# Editing a nanobody against translation initiation factor IF-1

The target, translation initiation factor IF-1: MPKDDSIEVEGTVMEPLPNAMFRVVLDNGHKVLAHISGKMRMHFIRILPGDKVKVELSPYDLTRGRITYRAK

The starting nanobody: QVQLVESGGGLAQAGGSLRLSCAASGRTSDILSVAWFRQPPGKEREFVAAGYVSGPTTYYADSVKGRFTISRDNAKNTVYLQMNSLKPEDTAVYYCAAGALVGGDEFNRKIYWGQGTQVTVSS

Computed backbone of the complex, before any changes:
């Protein structure tokens, strides 16, 4: 995938799901299923309900993404 | 479970316009998002445009922003790509894609692809 097709959005974590997945409500109102990034897993970053996050959306499926940053 | 068929490709002059269509059939109620990709000669497939099936949110690759518009007619299960101000570098096979649930299962999603339609832009 070319680097320039990354779609970054912001959202709020609603709930954890099995297999290190999370339901995130994006600022645009859409709900997505997101995994934490491998980098965040390696640094043992915990994600909790209410956390503000950045999500990299899949251009193949805009309802899937990867959490790449936790604010707060 | 979802079939996609593209049409509307062909030959255009630089500065011209084309409108691509992507007709969806099968379990179209499972579709959550739609997208256009393209593969230029000798290059990898690249993202062009995407949107959700509900609401106005759309995204574009920088190279097409302001020139191309993705749209849809949900009653006809058809996605469009309006391509204006065409350039020779827009020459590619254009593919329609749809992200959809499998059997309504929140955790089981699949990406469906059309067979592609050739767009050739001459100077």
């Amino acid at each position: 995938m070319p680097k320039d097709d990354s779609i970054e959005v912001e959202g709020t974590v609603m709930e954890p799901l099995p297999n290190a997945m999370f339901r995130v409500v994006l600022d645009n109102g859409h709900k997505v299923l997101a995994h934490i990034s491998g980098k965040m897993r390696m640094h043992f970053i915990r994600i909790l309900p209410g956390d503000k996050v950045k999500v990299e959306l899949s251009p193949y499926d805009l309802t899937r993404g990867r959490i790449t940053y936790r604010a707060k | 479970q979802v079939q996609l068929v593209e049409s509307g490709g062909g030959l255009a002059q630089a500065g011209g316009s084309l409108r691509l269509s992507c007709a969806a059939s099968g379990r179209t109620s499972d579709i959550l998002s739609v997208a256009w990709f393209r593969q230029p000669p000798g290059k990898e497939r690249e993202f062009v445009a995407a949107g959700y099936v509900s609401g106005p949110t759309t995204y574009y690759a920088d190279s097409v922003k302001g020139r191309f518009t993705i749209s849809r007619d949900n009653a006809k299960n058809t996605v469009y790509l309006q391509m204006n101000s065409l350039k020779p570098e827009d020459t590619a096979v254009y593919y329609c894609a749809a992200g959809a649930l499998v059997g309504g299962d929140e955790f089981n999603r699949k990406i469906y692809w059309g067979q592609g339609t050739q767009v050739t832009v001459s100077s």

Residues are numbered sequentially along each chain, not by an antibody scheme. The site centers on the target's loop from Pro59 to Thr63. Nearby lie the target's hydrophobic Ile7, Val9, Leu17, Leu33 and Leu57, and its polar Arg23, Asn28, His30 and Arg64. All structures and binding effects described here are computed, not measured.

## Round 1: Y52M and Y59G

In the binder's CDR2, Tyr52 contacts the target's His30, Leu62 and Thr63 and hydrogen-bonds to the Leu62 backbone. Tyr59 lies against the target's Ile7, Val9, Leu57 and Leu62 and hydrogen-bonds to Asn28.

Once both edits are adopted, the binder is predicted to bind far more loosely. No reliable pose emerges. Losing both rings probably removes much of the packing, though their shares cannot be separated.

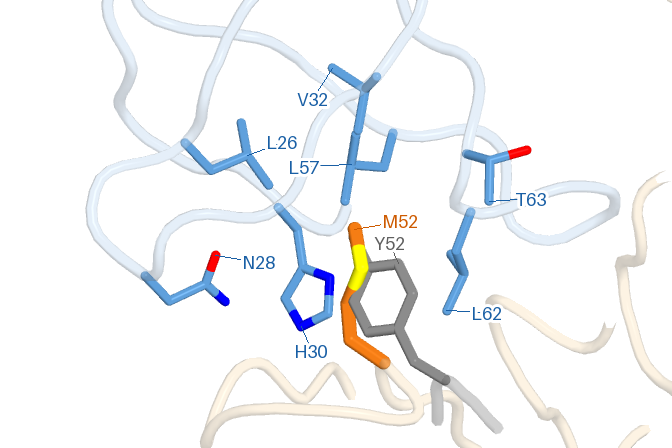
Y52M near the target's His30, Leu62 and Thr63, with the old side chain gray, the new one orange and target residues blue. Each close-up shows one of several predicted models, with close polar atoms joined by dashes; a bond that most other predictions lack is treated as absent in the text.

## Round 2: V102I and E106L

In CDR3, Val102 has no lasting target contact, while Glu106 forms a salt bridge with the target's Arg23.

On this prediction, the pair would make binding weaker. Ile102 makes no steady contact either, and Leu106 only grazes the target. Elsewhere, the binder's Ile111 gains contact with Asp61, and Tyr52 loses Thr63. The missing salt bridge is the likeliest cause, though neither edit is tested alone.

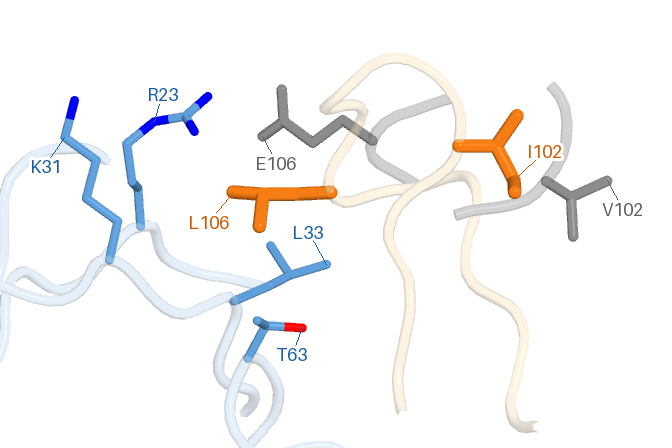
E106L and V102I, with the target's Arg23, Lys31 and Leu33.

## Round 3: Y59F

This edit removes the hydroxyl from the binder's Tyr59, which bonds to the target's Asn28.

The binder's modelled grip stays about as it was. Phe59 keeps the hydrophobic contacts without the hydrogen bond, suggesting that the ring matters more than the hydroxyl. The starting sequence remains the best design so far.

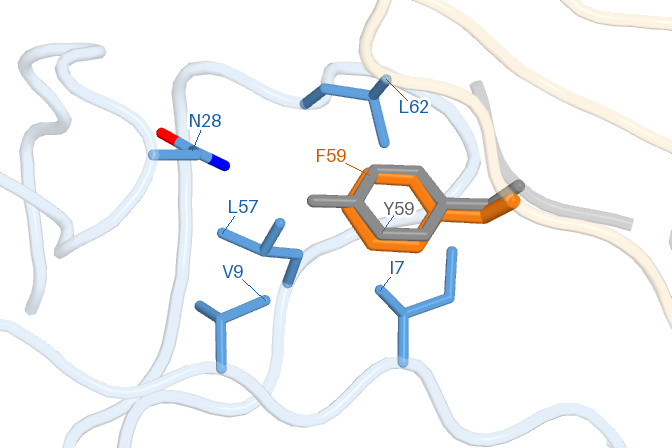
Y59F among the target's Ile7, Val9, Asn28, Leu57 and Leu62.

## Round 4: G99S

Gly99, in CDR3, only brushes the target's Tyr60 and Asp61.

With G99S adopted, the binder is predicted to bind more tightly. Ser99 rests against Asp61 and hydrogen-bonds to it, so a small donor seems to suit the space beside this carboxylate. The edit is carried forward into the best design so far.

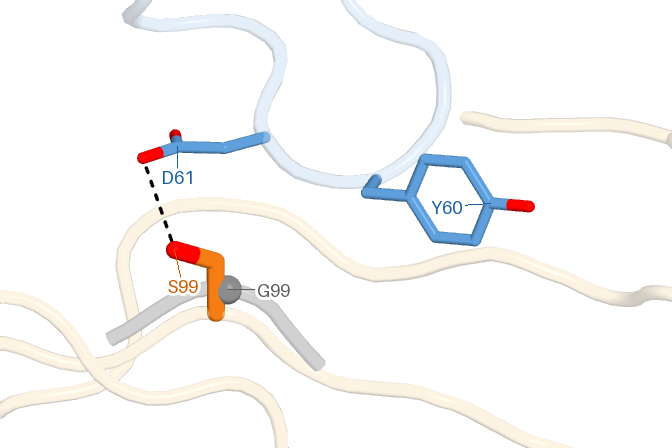
G99S beside the target's Tyr60 and Asp61.

## Round 5: Y52M and E106W

These edits replace the binder's Tyr52, bonded to the target's Leu62 backbone, and Glu106, paired with Arg23.

The prediction is much weaker binding. Met52 keeps the packing but not the hydrogen bond, and Trp106 hardly reaches the target. The binder's Ser54 also loses a backbone hydrogen bond to His30. Any of these polar losses could contribute.

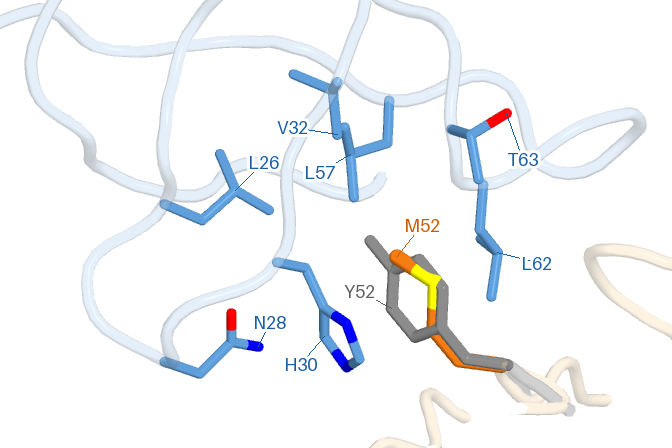
Y52M with the target's His30, Leu62 and Thr63.

## Round 6: S54N

Ser54, in CDR2, hydrogen-bonds through its backbone to the target's His30.

S54N leaves the computed grip essentially unchanged. Asn54 also bonds to His30, and the binder's Arg109 gains a bond to the Thr63 backbone. One polar residue apparently serves as well as the other, and Ser54 stays.

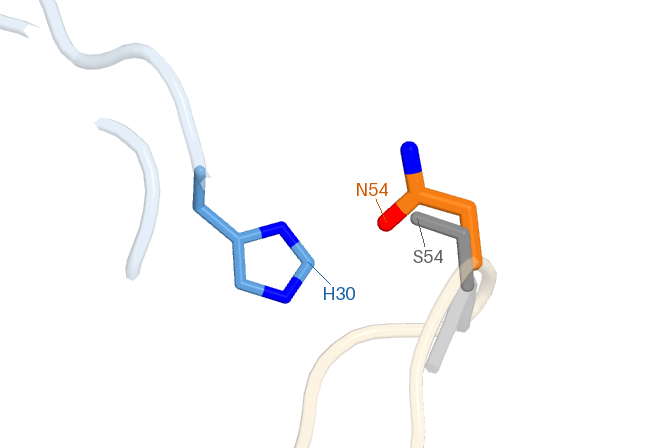
S54N next to the target's His30.

## Round 7: S33Q

Ser33, in CDR1, sits against the target's Leu62 and hydrogen-bonds to its backbone.

With glutamine there, the binder is expected to bind far more loosely. Its placement becomes uncertain. The longer side chain probably cannot fit where serine makes its close bond.

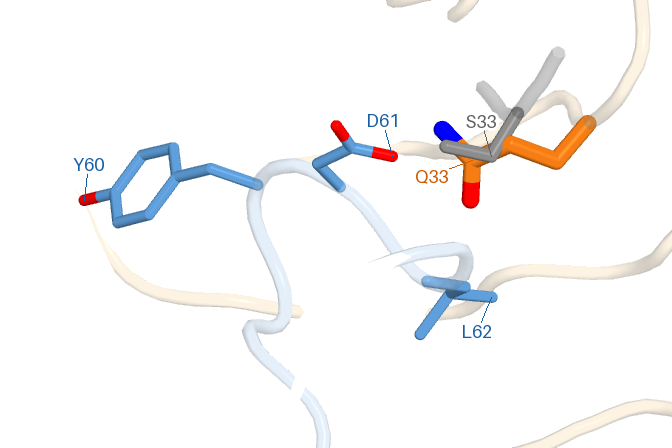
S33Q by the target's Tyr60, Asp61 and Leu62.

## Round 8: G51W and F107Y

Gly51, in CDR2, lightly touches the target's Leu62. Phe107, in CDR3, contacts the target's Leu17 and Leu33, and its backbone bonds to Arg64.

On this prediction, the pair would make binding much weaker. No dependable pose is found, so contacts cannot explain the result. Tryptophan may be too bulky for a glycine position.

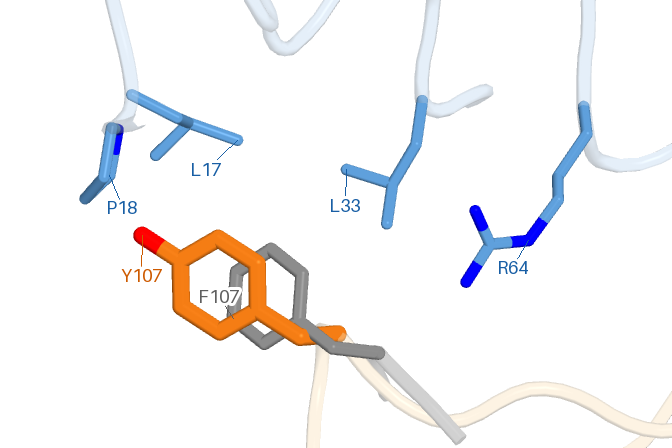
F107Y with the target's Leu17, Leu33 and Arg64.

## Round 9: F107Y

Here the only edit adds a hydroxyl to the binder's Phe107, the ring against the target's Leu17 and Leu33.

The predicted grip loosens. Tyr107 gains a hydrogen bond to Arg23 but loses Leu17, apparently a poor trade. The drop is smaller than in round 8, suggesting that G51W did additional harm there.

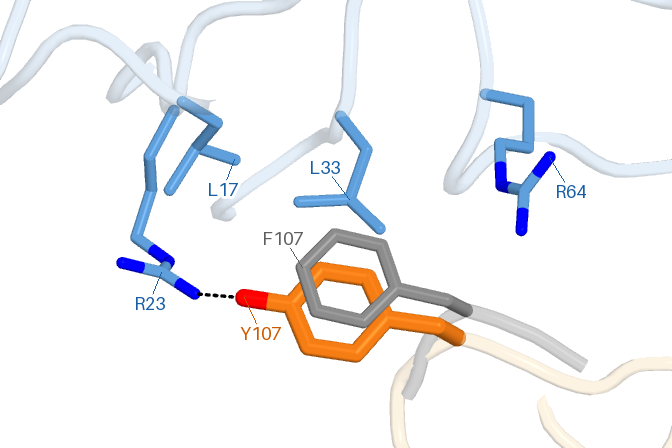
F107Y among the target's Leu17, Arg23, Leu33 and Arg64.

## Round 10: S99A and F107L

The binder's Ser99 bonds to the target's Asp61, while Phe107 spans Leu17 and Leu33.

With both edits, the binder is modelled as binding more loosely. Ala99 touches Asp61 without a hydrogen bond, Leu107 misses Leu17, and Ser54 loses its bond to His30. The losses at 99 and 107 echo rounds 4 and 9, so both may count.

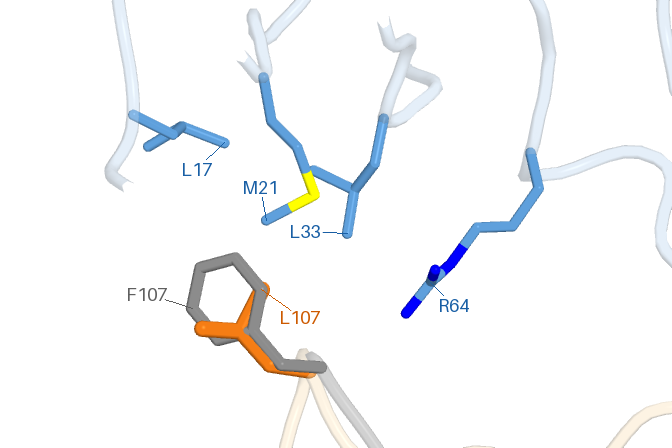
F107L near the target's Leu17, Leu33 and Arg64.

## Round 11: Y59M

The ring of the binder's Tyr59 covers the target's Ile7, Val9, Leu57 and Leu62.

Y59M would make binding far weaker, according to the prediction. Met59 retains only Ile7. Since phenylalanine is tolerated, this patch seems to need a broad ring rather than just any hydrophobic side chain.

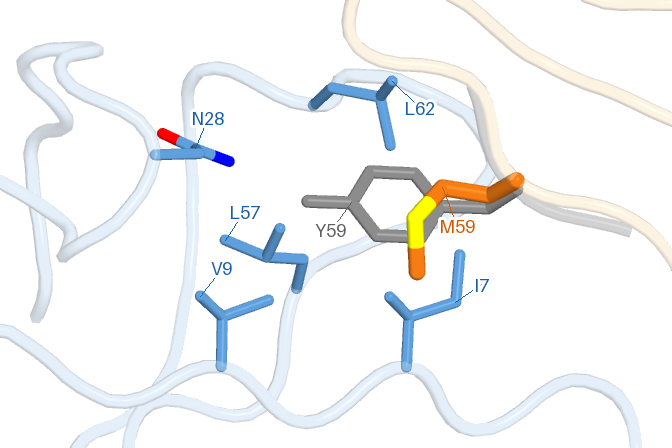
Y59M with the target's Ile7, Val9, Leu57 and Leu62.

## Round 12: R109E

Arg109, in CDR3, forms a salt bridge with the target's Asp61 and bonds to Thr63. It also lies against Leu33 and the like-charged Arg64.

Reversing the charge loosens the computed grip. Glu109 pairs with Arg64 and keeps the Thr63 bond, but now sits near the negative Asp61. The Leu33 contact disappears, as does Tyr52's contact with Thr63. The new salt bridge apparently cannot repay these costs.

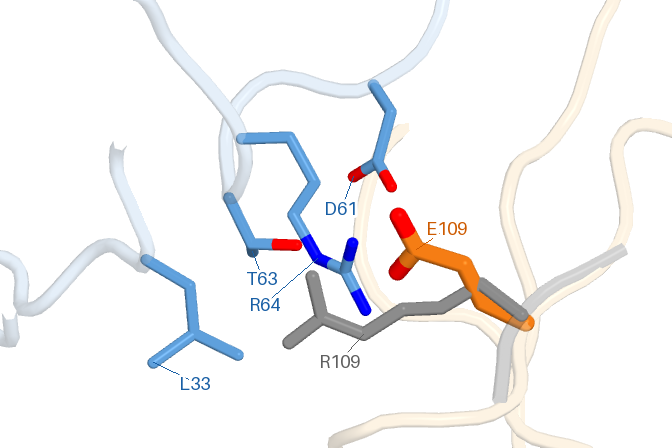
R109E among the target's Leu33, Asp61, Thr63 and Arg64.

## Round 13: S99Y

The binder's Ser99 sits against the target's Asp61 and hydrogen-bonds to it.

With tyrosine in its place, the binder is predicted to bind much more loosely. The complex has no convincing pose. Tyrosine also offers a hydroxyl, but its ring probably crowds the target loop.

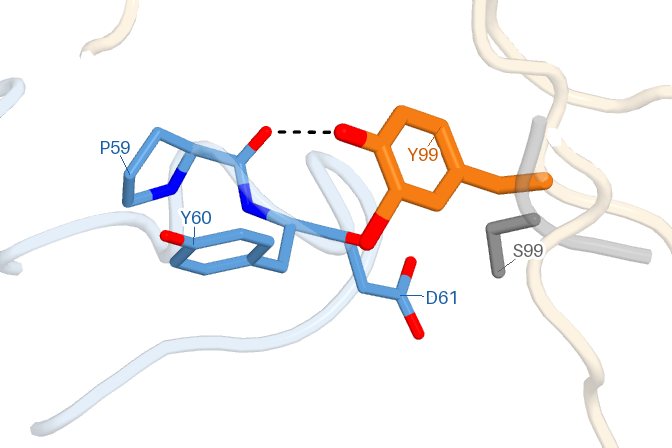
S99Y beside the target's Pro59, Tyr60 and Asp61.

## Round 14: S33A and G51V

The binder's Ser33 bonds to the backbone of the target's Leu62, a residue that Gly51 just skims.

On this prediction, the edits would make binding much weaker. The binder cannot be placed reliably. Alanine lacks the bonding hydroxyl and valine adds bulk, and either could be responsible.

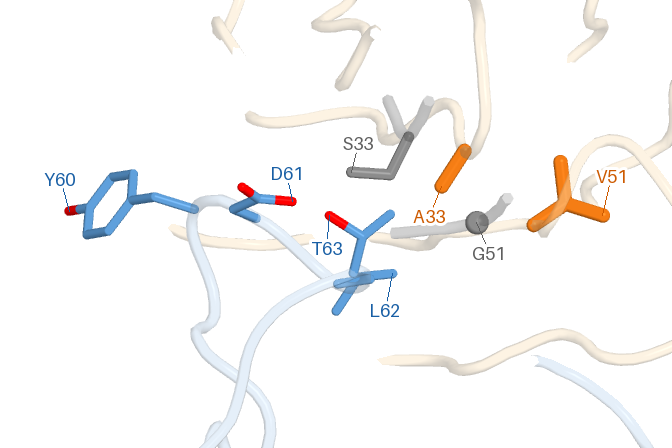
S33A and G51V around the target's Asp61, Leu62 and Thr63.

## Round 15: I111T

Ile111, in CDR3, rests on the target's Tyr60.

The expected grip is about the same after I111T. Thr111 exchanges that packing for a hydrogen bond to the Tyr60 backbone, seemingly an even trade. Ile111 stays.

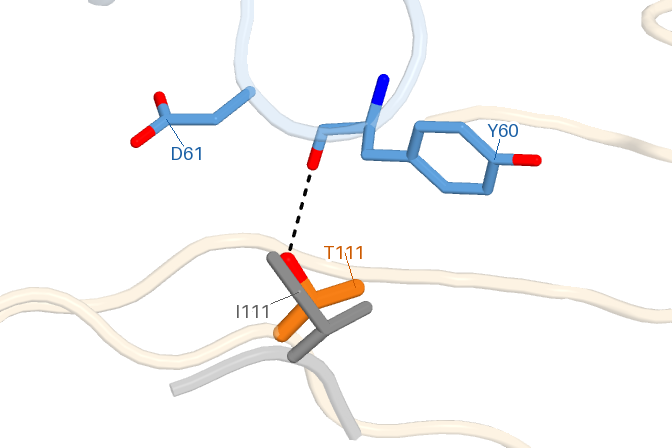
I111T near the target's Tyr60 and Asp61.

## Round 16: T57V and Y59F

Thr57, in CDR2, makes only glancing contact with the target's Asn28 and His30. Tyr59 covers the hydrophobic patch and bonds to Asn28.

Once both edits are adopted, the binder is predicted to bind more tightly. Val57 settles against Asn28 and His30, while Phe59 keeps the ring's packing. The hydrogen bonds from 59 to Asn28 and from Ser54 to His30 are lost. Y59F alone made little difference in round 3, which points to valine's packing, though T57V is untested alone and the edits may cooperate. Both are carried forward.

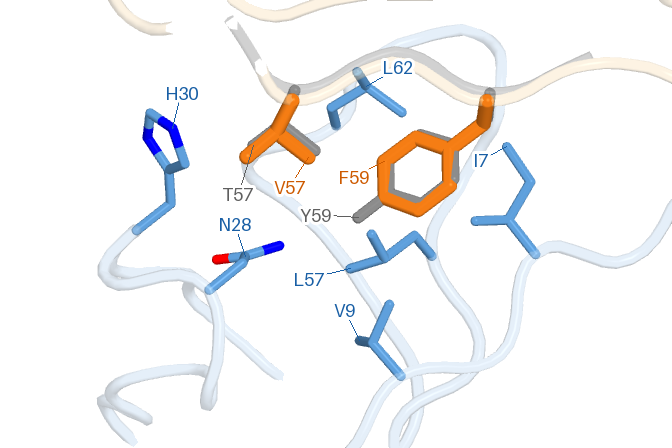
T57V and Y59F with the target's Ile7, Val9, Asn28, His30, Leu57 and Leu62.

## What this target wants from a binder

The best design overall carries T57V, Y59F and G99S: QVQLVESGGGLAQAGGSLRLSCAASGRTSDILSVAWFRQPPGKEREFVAAGYVSGPVTFYADSVKGRFTISRDNAKNTVYLQMNSLKPEDTAVYYCAASALVGGDEFNRKIYWGQGTQVTVSS

It is predicted to bind far better than the start, with moderate confidence in the modelled interface.

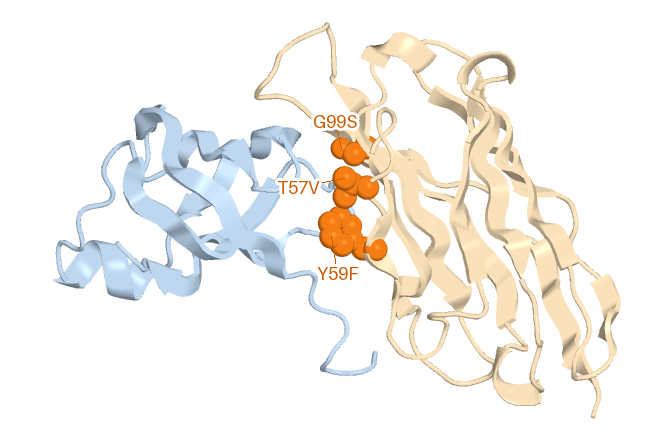
The whole final complex, with the target pale blue, the binder pale orange and side chains that differ from the start as orange spheres.

The predictions favor a close fit around the target's Pro59 to Thr63 loop. Small hydroxyl side chains suit binder positions 33 and 99, bonding to the Leu62 backbone and Asp61. Tyr52 and Gly51 appear worth keeping, although both were changed only alongside other edits. The framework's Phe37, Phe47 and Trp113 also contact this loop but were never varied.

Around the loop, the predictions favor an aromatic ring at binder position 59 and, alongside Phe59, valine at 57. They prefer phenylalanine at 107, reaching the target's Leu17 and Leu33, arginine at 109 opposite Asp61, and probably glutamate at 106 opposite Arg23. Positions 54 and 111 each tolerate the polar replacement tried.

The predictions argue against bulk at 33, 51 or 99, removing the ring at 59, adding a hydroxyl at 107 and reversing the charge at 109. A new hydrogen bond or salt bridge looks useful here only when it does not cost existing packing.